# Reshaping a minibinder for an Activator of Hsp90 ATPase homologue domain

The target is an Activator of Hsp90 ATPase homologue 1/2-like C-terminal domain-containing protein from Hyphomicrobiaceae.

Target sequence: MASGLKLHHAALAVIAFGAASLTSKAEHANEKTFAGSIVIASQPETVWRALTKKVHVDKYSRDPLGKDLVGAETKIYFGSADRKKIVGEVAIFEPPMRLTHTFRFNAREGARTSYVTYWIKEVEGGSKLTISHVGYKANSSEYIDVSTEWPLAMKRLKAYVEK

Starting binder: SKEEKEIKEIIKEMKEVAPEVFGDMSEEEIIEMIGKLGLLQKLKEIRELKKKGYSEEEKKEIFRSVLFAAFMIYKEAVED

Modelled complex:
Amino acid sequence: MASGLKLHHAALAVIAFGAASLTSKAEHANEKTFAGSIVIASQPETVWRALTKKVHVDKYSRDPLGKDLVGAETKIYFGSADRKKIVGEVAIFEPPMRLTHTFRFNAREGARTSYVTYWIKEVEGGSKLTISHVGYKANSSEYIDVSTEWPLAMKRLKAYVEK
Amino acid sequence: SKEEKEIKEIIKEMKEVAPEVFGDMSEEEIIEMIGKLGLLQKLKEIRELKKKGYSEEEKKEIFRSVLFAAFMIYKEAVED
Repeated sequence: MASGLKLHHAALAVIAFGAASLTSKAEHANEKTFAGSIVIASQPETVWRALTKKVHVDKYSRDPLGKDLVGAETKIYFGSADRKKIVGEVAIFEPPMRLTHTFRFNAREGARTSYVTYWIKEVEGGSKLTISHVGYKANSSEYIDVSTEWPLAMKRLKAYVEK
Repeated sequence: SKEEKEIKEIIKEMKEVAPEVFGDMSEEEIIEMIGKLGLLQKLKEIRELKKKGYSEEEKKEIFRSVLFAAFMIYKEAVED
């Protein structure tokens, strides 16, 4: 047992927020979110580098990152320069704590822009990384793909950082 | 005071953009979350994200994304 942390032994927590729980705002009635967290046995600065540096992201991500994230307004893509799969832009860049960027499937006609936040907090035993991803329609293929992939991606990131 | 009015405006906006999370939370619980996470200054800065050319709807979605992450962190902290 590496530590005495309660939920941190589980390593991954996921919450799905549905429109059915609150129907007070029409503009959000059909939106879905992903929210999840994972504990990584490394300090926040190491987790930050693993999220923002191409040399690291490319080791654990399904698709390569186009370039290092260096600040707000950094343009992002995943995939190849010839065929970008996912595009976005950094909106909040607060190393080593918080990163927010936009997210859109590039070649998919009518794809919505969605919004991703990473939040890194120092905890006993390392870092807790919390991820939210908002702004896509309930039961859309985009939501299903993203919500299915986030737990897997987070486990790959953890394995990469902790090796 | 001016600070109290600003905080109440921020809480109102939090409930507007993330009602799934904050619609049933009391003002006192939200203030506790803001304090525990050290969020007040960051929330002010997000609300003033003007020079980037984001529309008002895009700013709300950025804010909503940050708020869902914050709530997840807060909920796990209070359950421990």

All structures and binding effects here are computed, not measured.

## Along helix 5

What does R64Q do in the binder's helix 5?

Prediction: The candidate ranks far lower, with no reliable placement on the target. Arg64 forms a salt bridge with target Glu31 and rests against His28 and Val134. Shorter, neutral glutamine probably cannot replace that combination of reach and charge.

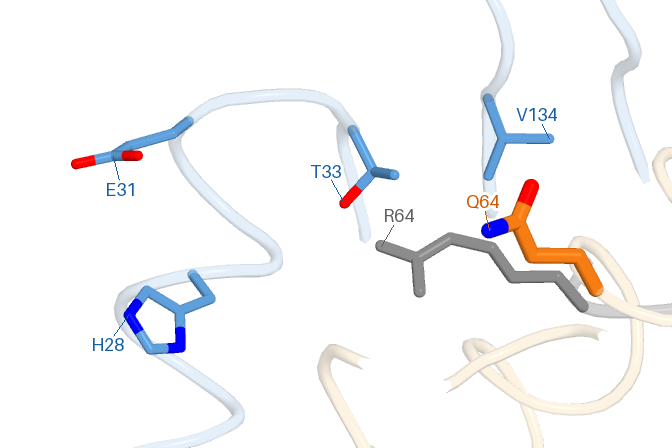
R64Q near target His28, Glu31 and Val134, with the old side chain gray, the new one orange and target residues blue. Only one of the repeated predictions is pictured each time, with dashes for its possible hydrogen bonds; some don't hold up in repeat predictions, and the text doesn't count them.

What about A69L with M72D, further along the helix?

Prediction: The pair is expected to hurt greatly, and the binding position becomes uncertain. Ala69 sits against target Thr117 and Trp119, and Met72 against Ala13, Ile15, Gly36 and Thr130. Added bulk at 69 or a poorly solvated charge at 72 could be responsible.

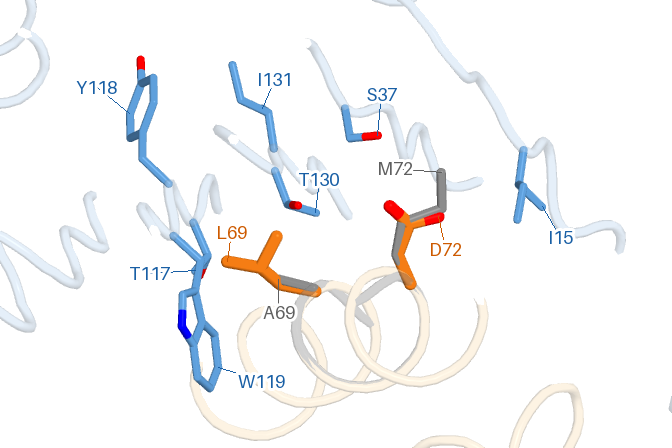
A69L and M72D overlaid on the baseline's pose, near target Ile15, Thr117, Trp119 and Thr130.

How does F68E fare in the middle of the helix?

Prediction: Predicted affinity is much lower, with no dependable docked structure. Phe68 covers target Phe17, Thr33 and Val134, a largely nonpolar patch likely to suit a carboxylate poorly.

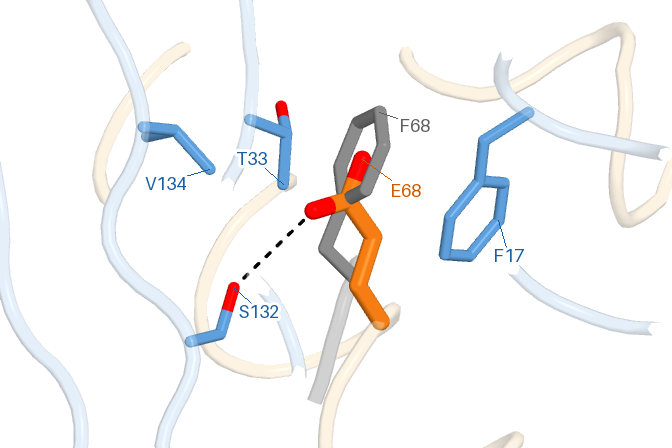
F68E beside target Phe17, Thr33 and Val134.

And E76F, near the helix's end?

Prediction: It ranks lower. Glu76 hydrogen-bonds to target Ser37 and pairs with Lys128. Phenylalanine loses both side-chain interactions, and apparently neither its contact with Ile15 nor a backbone hydrogen bond to Lys128 compensates.

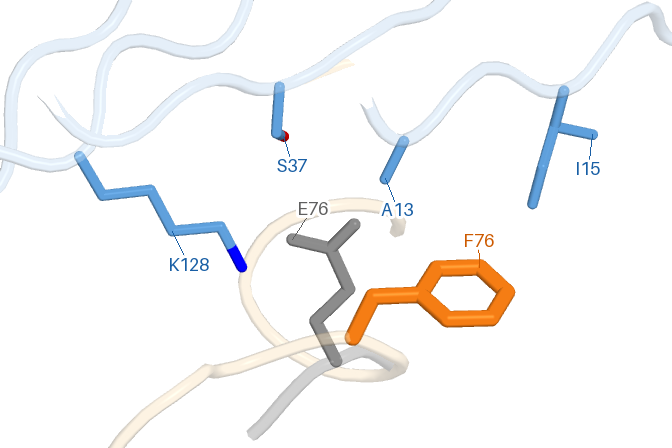
E76F among target Ile15, Ser37 and Lys128.

What happens when R64K accompanies F68L?

Prediction: Together they are computed to be strongly unfavorable. Lys64 keeps the salt bridge to target Glu31 but loses His28 and Val134, while Leu68 retains only Thr33, and the binder shifts. Both substitutions are conservative, yet both shed packing, so neither can be singled out.

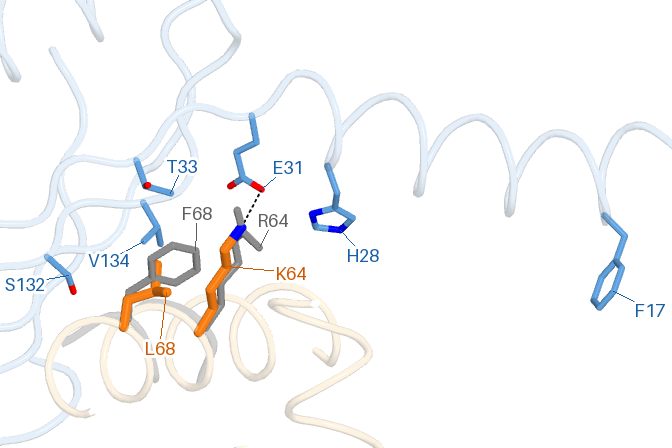
R64K and F68L near target Phe17, Glu31, Thr33 and Val134.

What if E58K, also in helix 5, joins F68E?

Prediction: This candidate ranks far lower and cannot be placed reliably. Glu58 only grazes target Tyr115. Since F68E alone has the same effect, we learn little about the lysine.

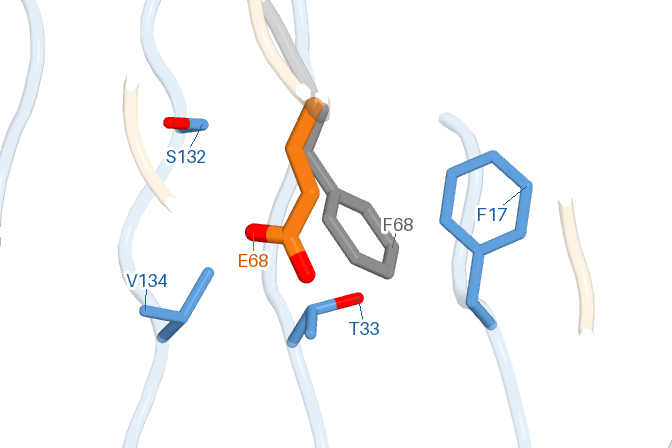
F68E overlaid on the baseline's pose, near target Phe17, Thr33 and Val134.

How does F68V compare?

Prediction: It ranks higher and becomes the baseline. Valine gives up target Phe17, keeps Thr33 and Val134, and adds Ser132. A compact nonpolar side chain seems to fit these strands well, even though binder Ser65 loses some hydrogen bonds.

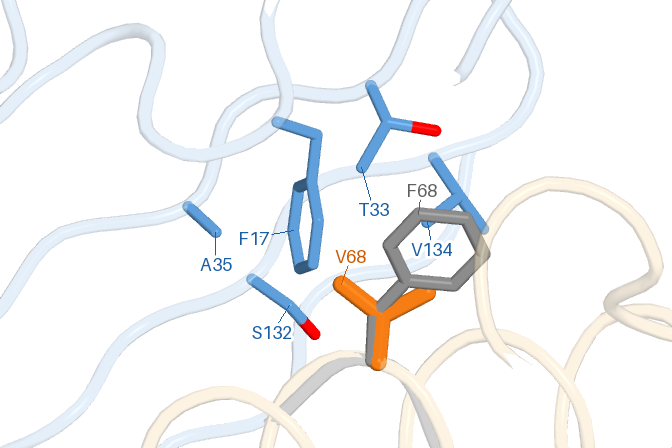
F68V with target Phe17, Thr33, Ser132 and Val134.

## Helix 4 and the surface around target Trp119

What does K50L do in helix 4?

Prediction: Predicted affinity is lower. Lys50 has no lasting target contact, whereas leucine brushes target Ala35 in a different binding arrangement. These sparse contacts do not explain the decline.

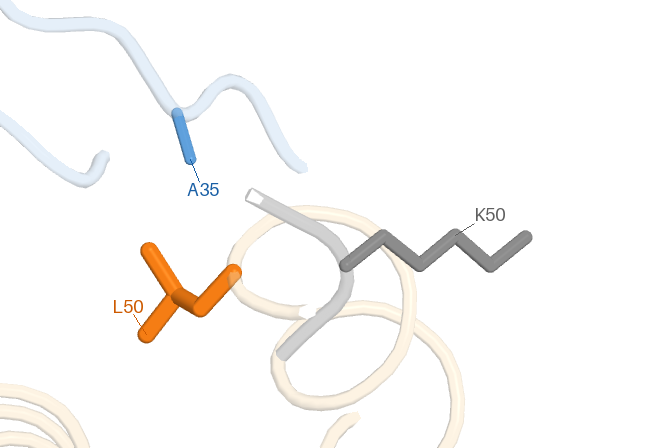
K50L near target Ala35, with the old binder overlaid on the new pose.

What about E20K in helix 2 with A69K in helix 5?

Prediction: The combination is expected to hurt badly, leaving no trustworthy complex. Glu20 only skims target Leu22 and Thr33, while Ala69 lies against Trp119. Lysine may be too large for the latter site, though the charge reversal at 20 could contribute.

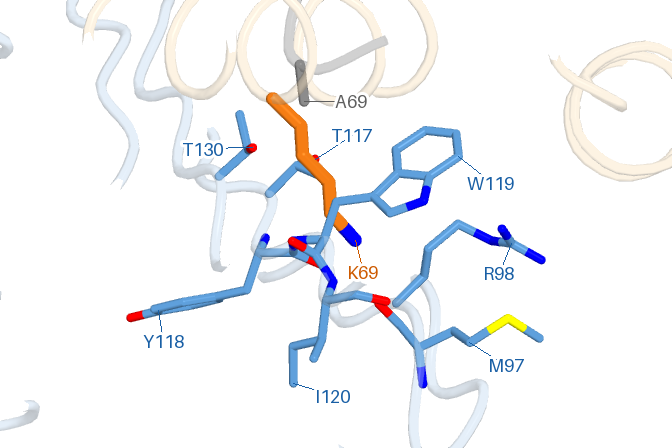
A69K overlaid on the baseline's pose, near target Thr117, Trp119 and Thr130.

And A69L alone?

Prediction: It ranks far lower. Where alanine meets just target Trp119, leucine also reaches Thr117, Thr130, Ile131 and Ser132, and helix 4's contacts rearrange. More contact need not mean a better fit: every larger residue tried here accompanies a steep drop, suggesting little spare room.

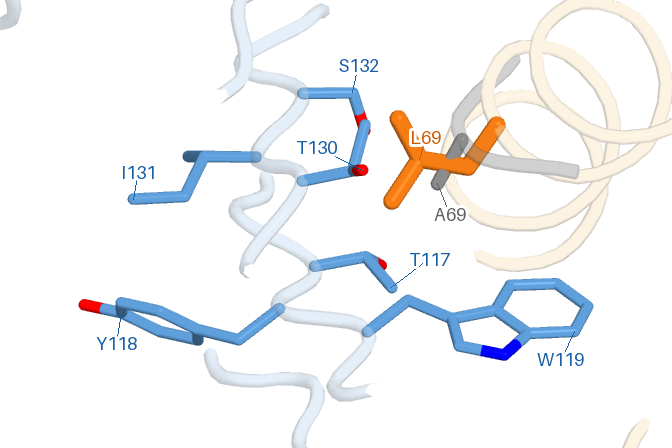
A69L among target Thr117, Trp119, Thr130 and Ser132.

## Around target Glu31 and Tyr115

What follows from R64W in helix 5?

Prediction: The substitution is computed to be unfavorable. Tryptophan preserves the Val134 contact and Thr33 hydrogen bond that arginine now makes with the target, and adds Leu22, but forfeits the Glu31 salt bridge. The binder shifts, and its Leu39 leaves target Trp119. Arginine's combination of charge and packing appears hard to replace.

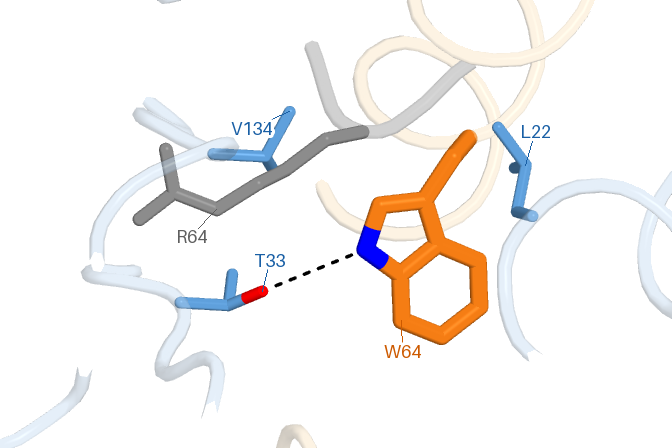
R64W near target Leu22, Thr33 and Val134, with the old binder overlaid on the new pose.

How do D24N in helix 2 and E61M in helix 5 fare?

Prediction: They are expected to help, and both enter the baseline. Position 24 makes no persistent target contact either way. Glu61 hydrogen-bonds to target His28 but sits near the similarly charged Glu31. Methionine trades away that bond, removes the repulsion, keeps Tyr115 and adds Val134. This is a plausible source of the gain, although neither substitution is tested alone.

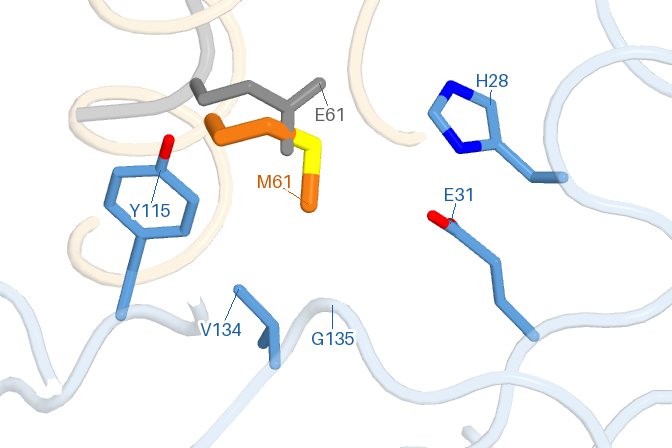
E61M near target His28, Glu31, Tyr115 and Val134.

What about V17F in helix 1 with V66T in helix 5?

Prediction: The candidate ranks lower. Position 17 swaps a faint contact with target His28 for one with Thr23. The more polar Thr66 still brushes Thr100, Thr117 and Trp119, but no longer Ile92. Binder Ile46 also loses target Ile92, and Arg64 loses Val134, so looser packing may outweigh the hydrogen bonds gained elsewhere.

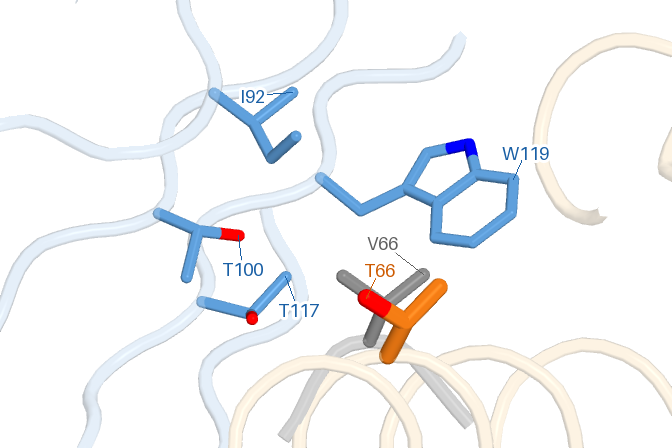
V66T near target Ile92, Thr100, Thr117 and Trp119.

## Over target Ala35 and Gly36

What do V21I in helix 2 and M72L in helix 5 do?

Prediction: Predicted affinity is higher, and both are carried forward. Position 21 has no sustained target contact in either form. Leu72 loses methionine's contact with target Ala11 but keeps Ala35, Gly36 and Thr130, while binder Arg64 recovers a hydrogen bond to target Thr33. Less flexible leucine may suit this patch, but the credit belongs to the pair.

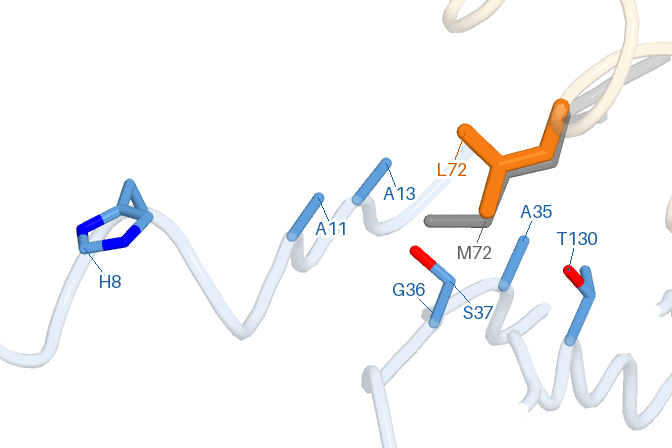
M72L near target Ala11, Ala35, Gly36 and Thr130.

And P19W in helix 2 with L72Y?

Prediction: This pair ranks far lower. Neither residue at 19 engages the target consistently. Tyr72 meets the same target residues as leucine, yet binder Arg64 loses its bonds to target Glu31 and Thr33. The larger ring may unsettle helix 5, or replacing proline may alter helix 2.

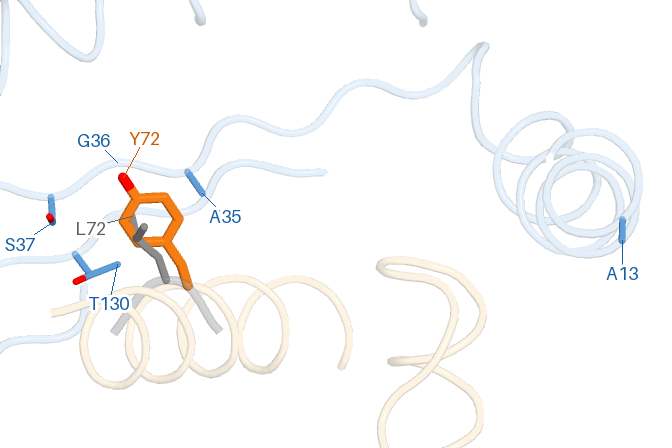
L72Y near target Ala35, Gly36 and Thr130.

## What this target wants

The best design carries V21I, D24N, E61M, F68V and M72L. It ranks far higher than the start, with a confidently modelled interface.

Final binder: SKEEKEIKEIIKEMKEVAPEIFGNMSEEEIIEMIGKLGLLQKLKEIRELKKKGYSEEEKKMIFRSVLVAAFLIYKEAVED

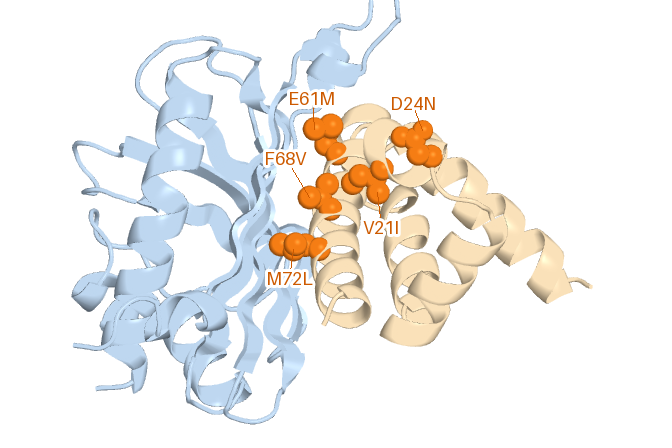
The final complex, with the target pale blue, the binder pale orange and substituted side chains as orange spheres.

The predictions favor helix 5 lying closely along the target's strands. They favor a small residue at 69, compact nonpolar valine at 68 against target Thr33 and Val134, and, less certainly because they arrive in pairs, leucine at 72 and methionine at 61. Charges work best with partners: binder Arg64 with target Glu31, and binder Glu76 with target Lys128 and Ser37.

Other contacts in the model are never varied. Binder Leu39, Ala70 and Ile73 surround target Trp119, and binder Ile46 and Ile62 cover target Ile92. Binder Lys42, Tyr54 and Ser65 make polar bonds to target Glu94, Glu89 and Thr117, respectively.

The predictions argue against enlarging 69, putting an acid at 68, replacing Arg64 or Glu76, or introducing leucine at 50. More tentatively, they discourage aspartate or tyrosine at 72.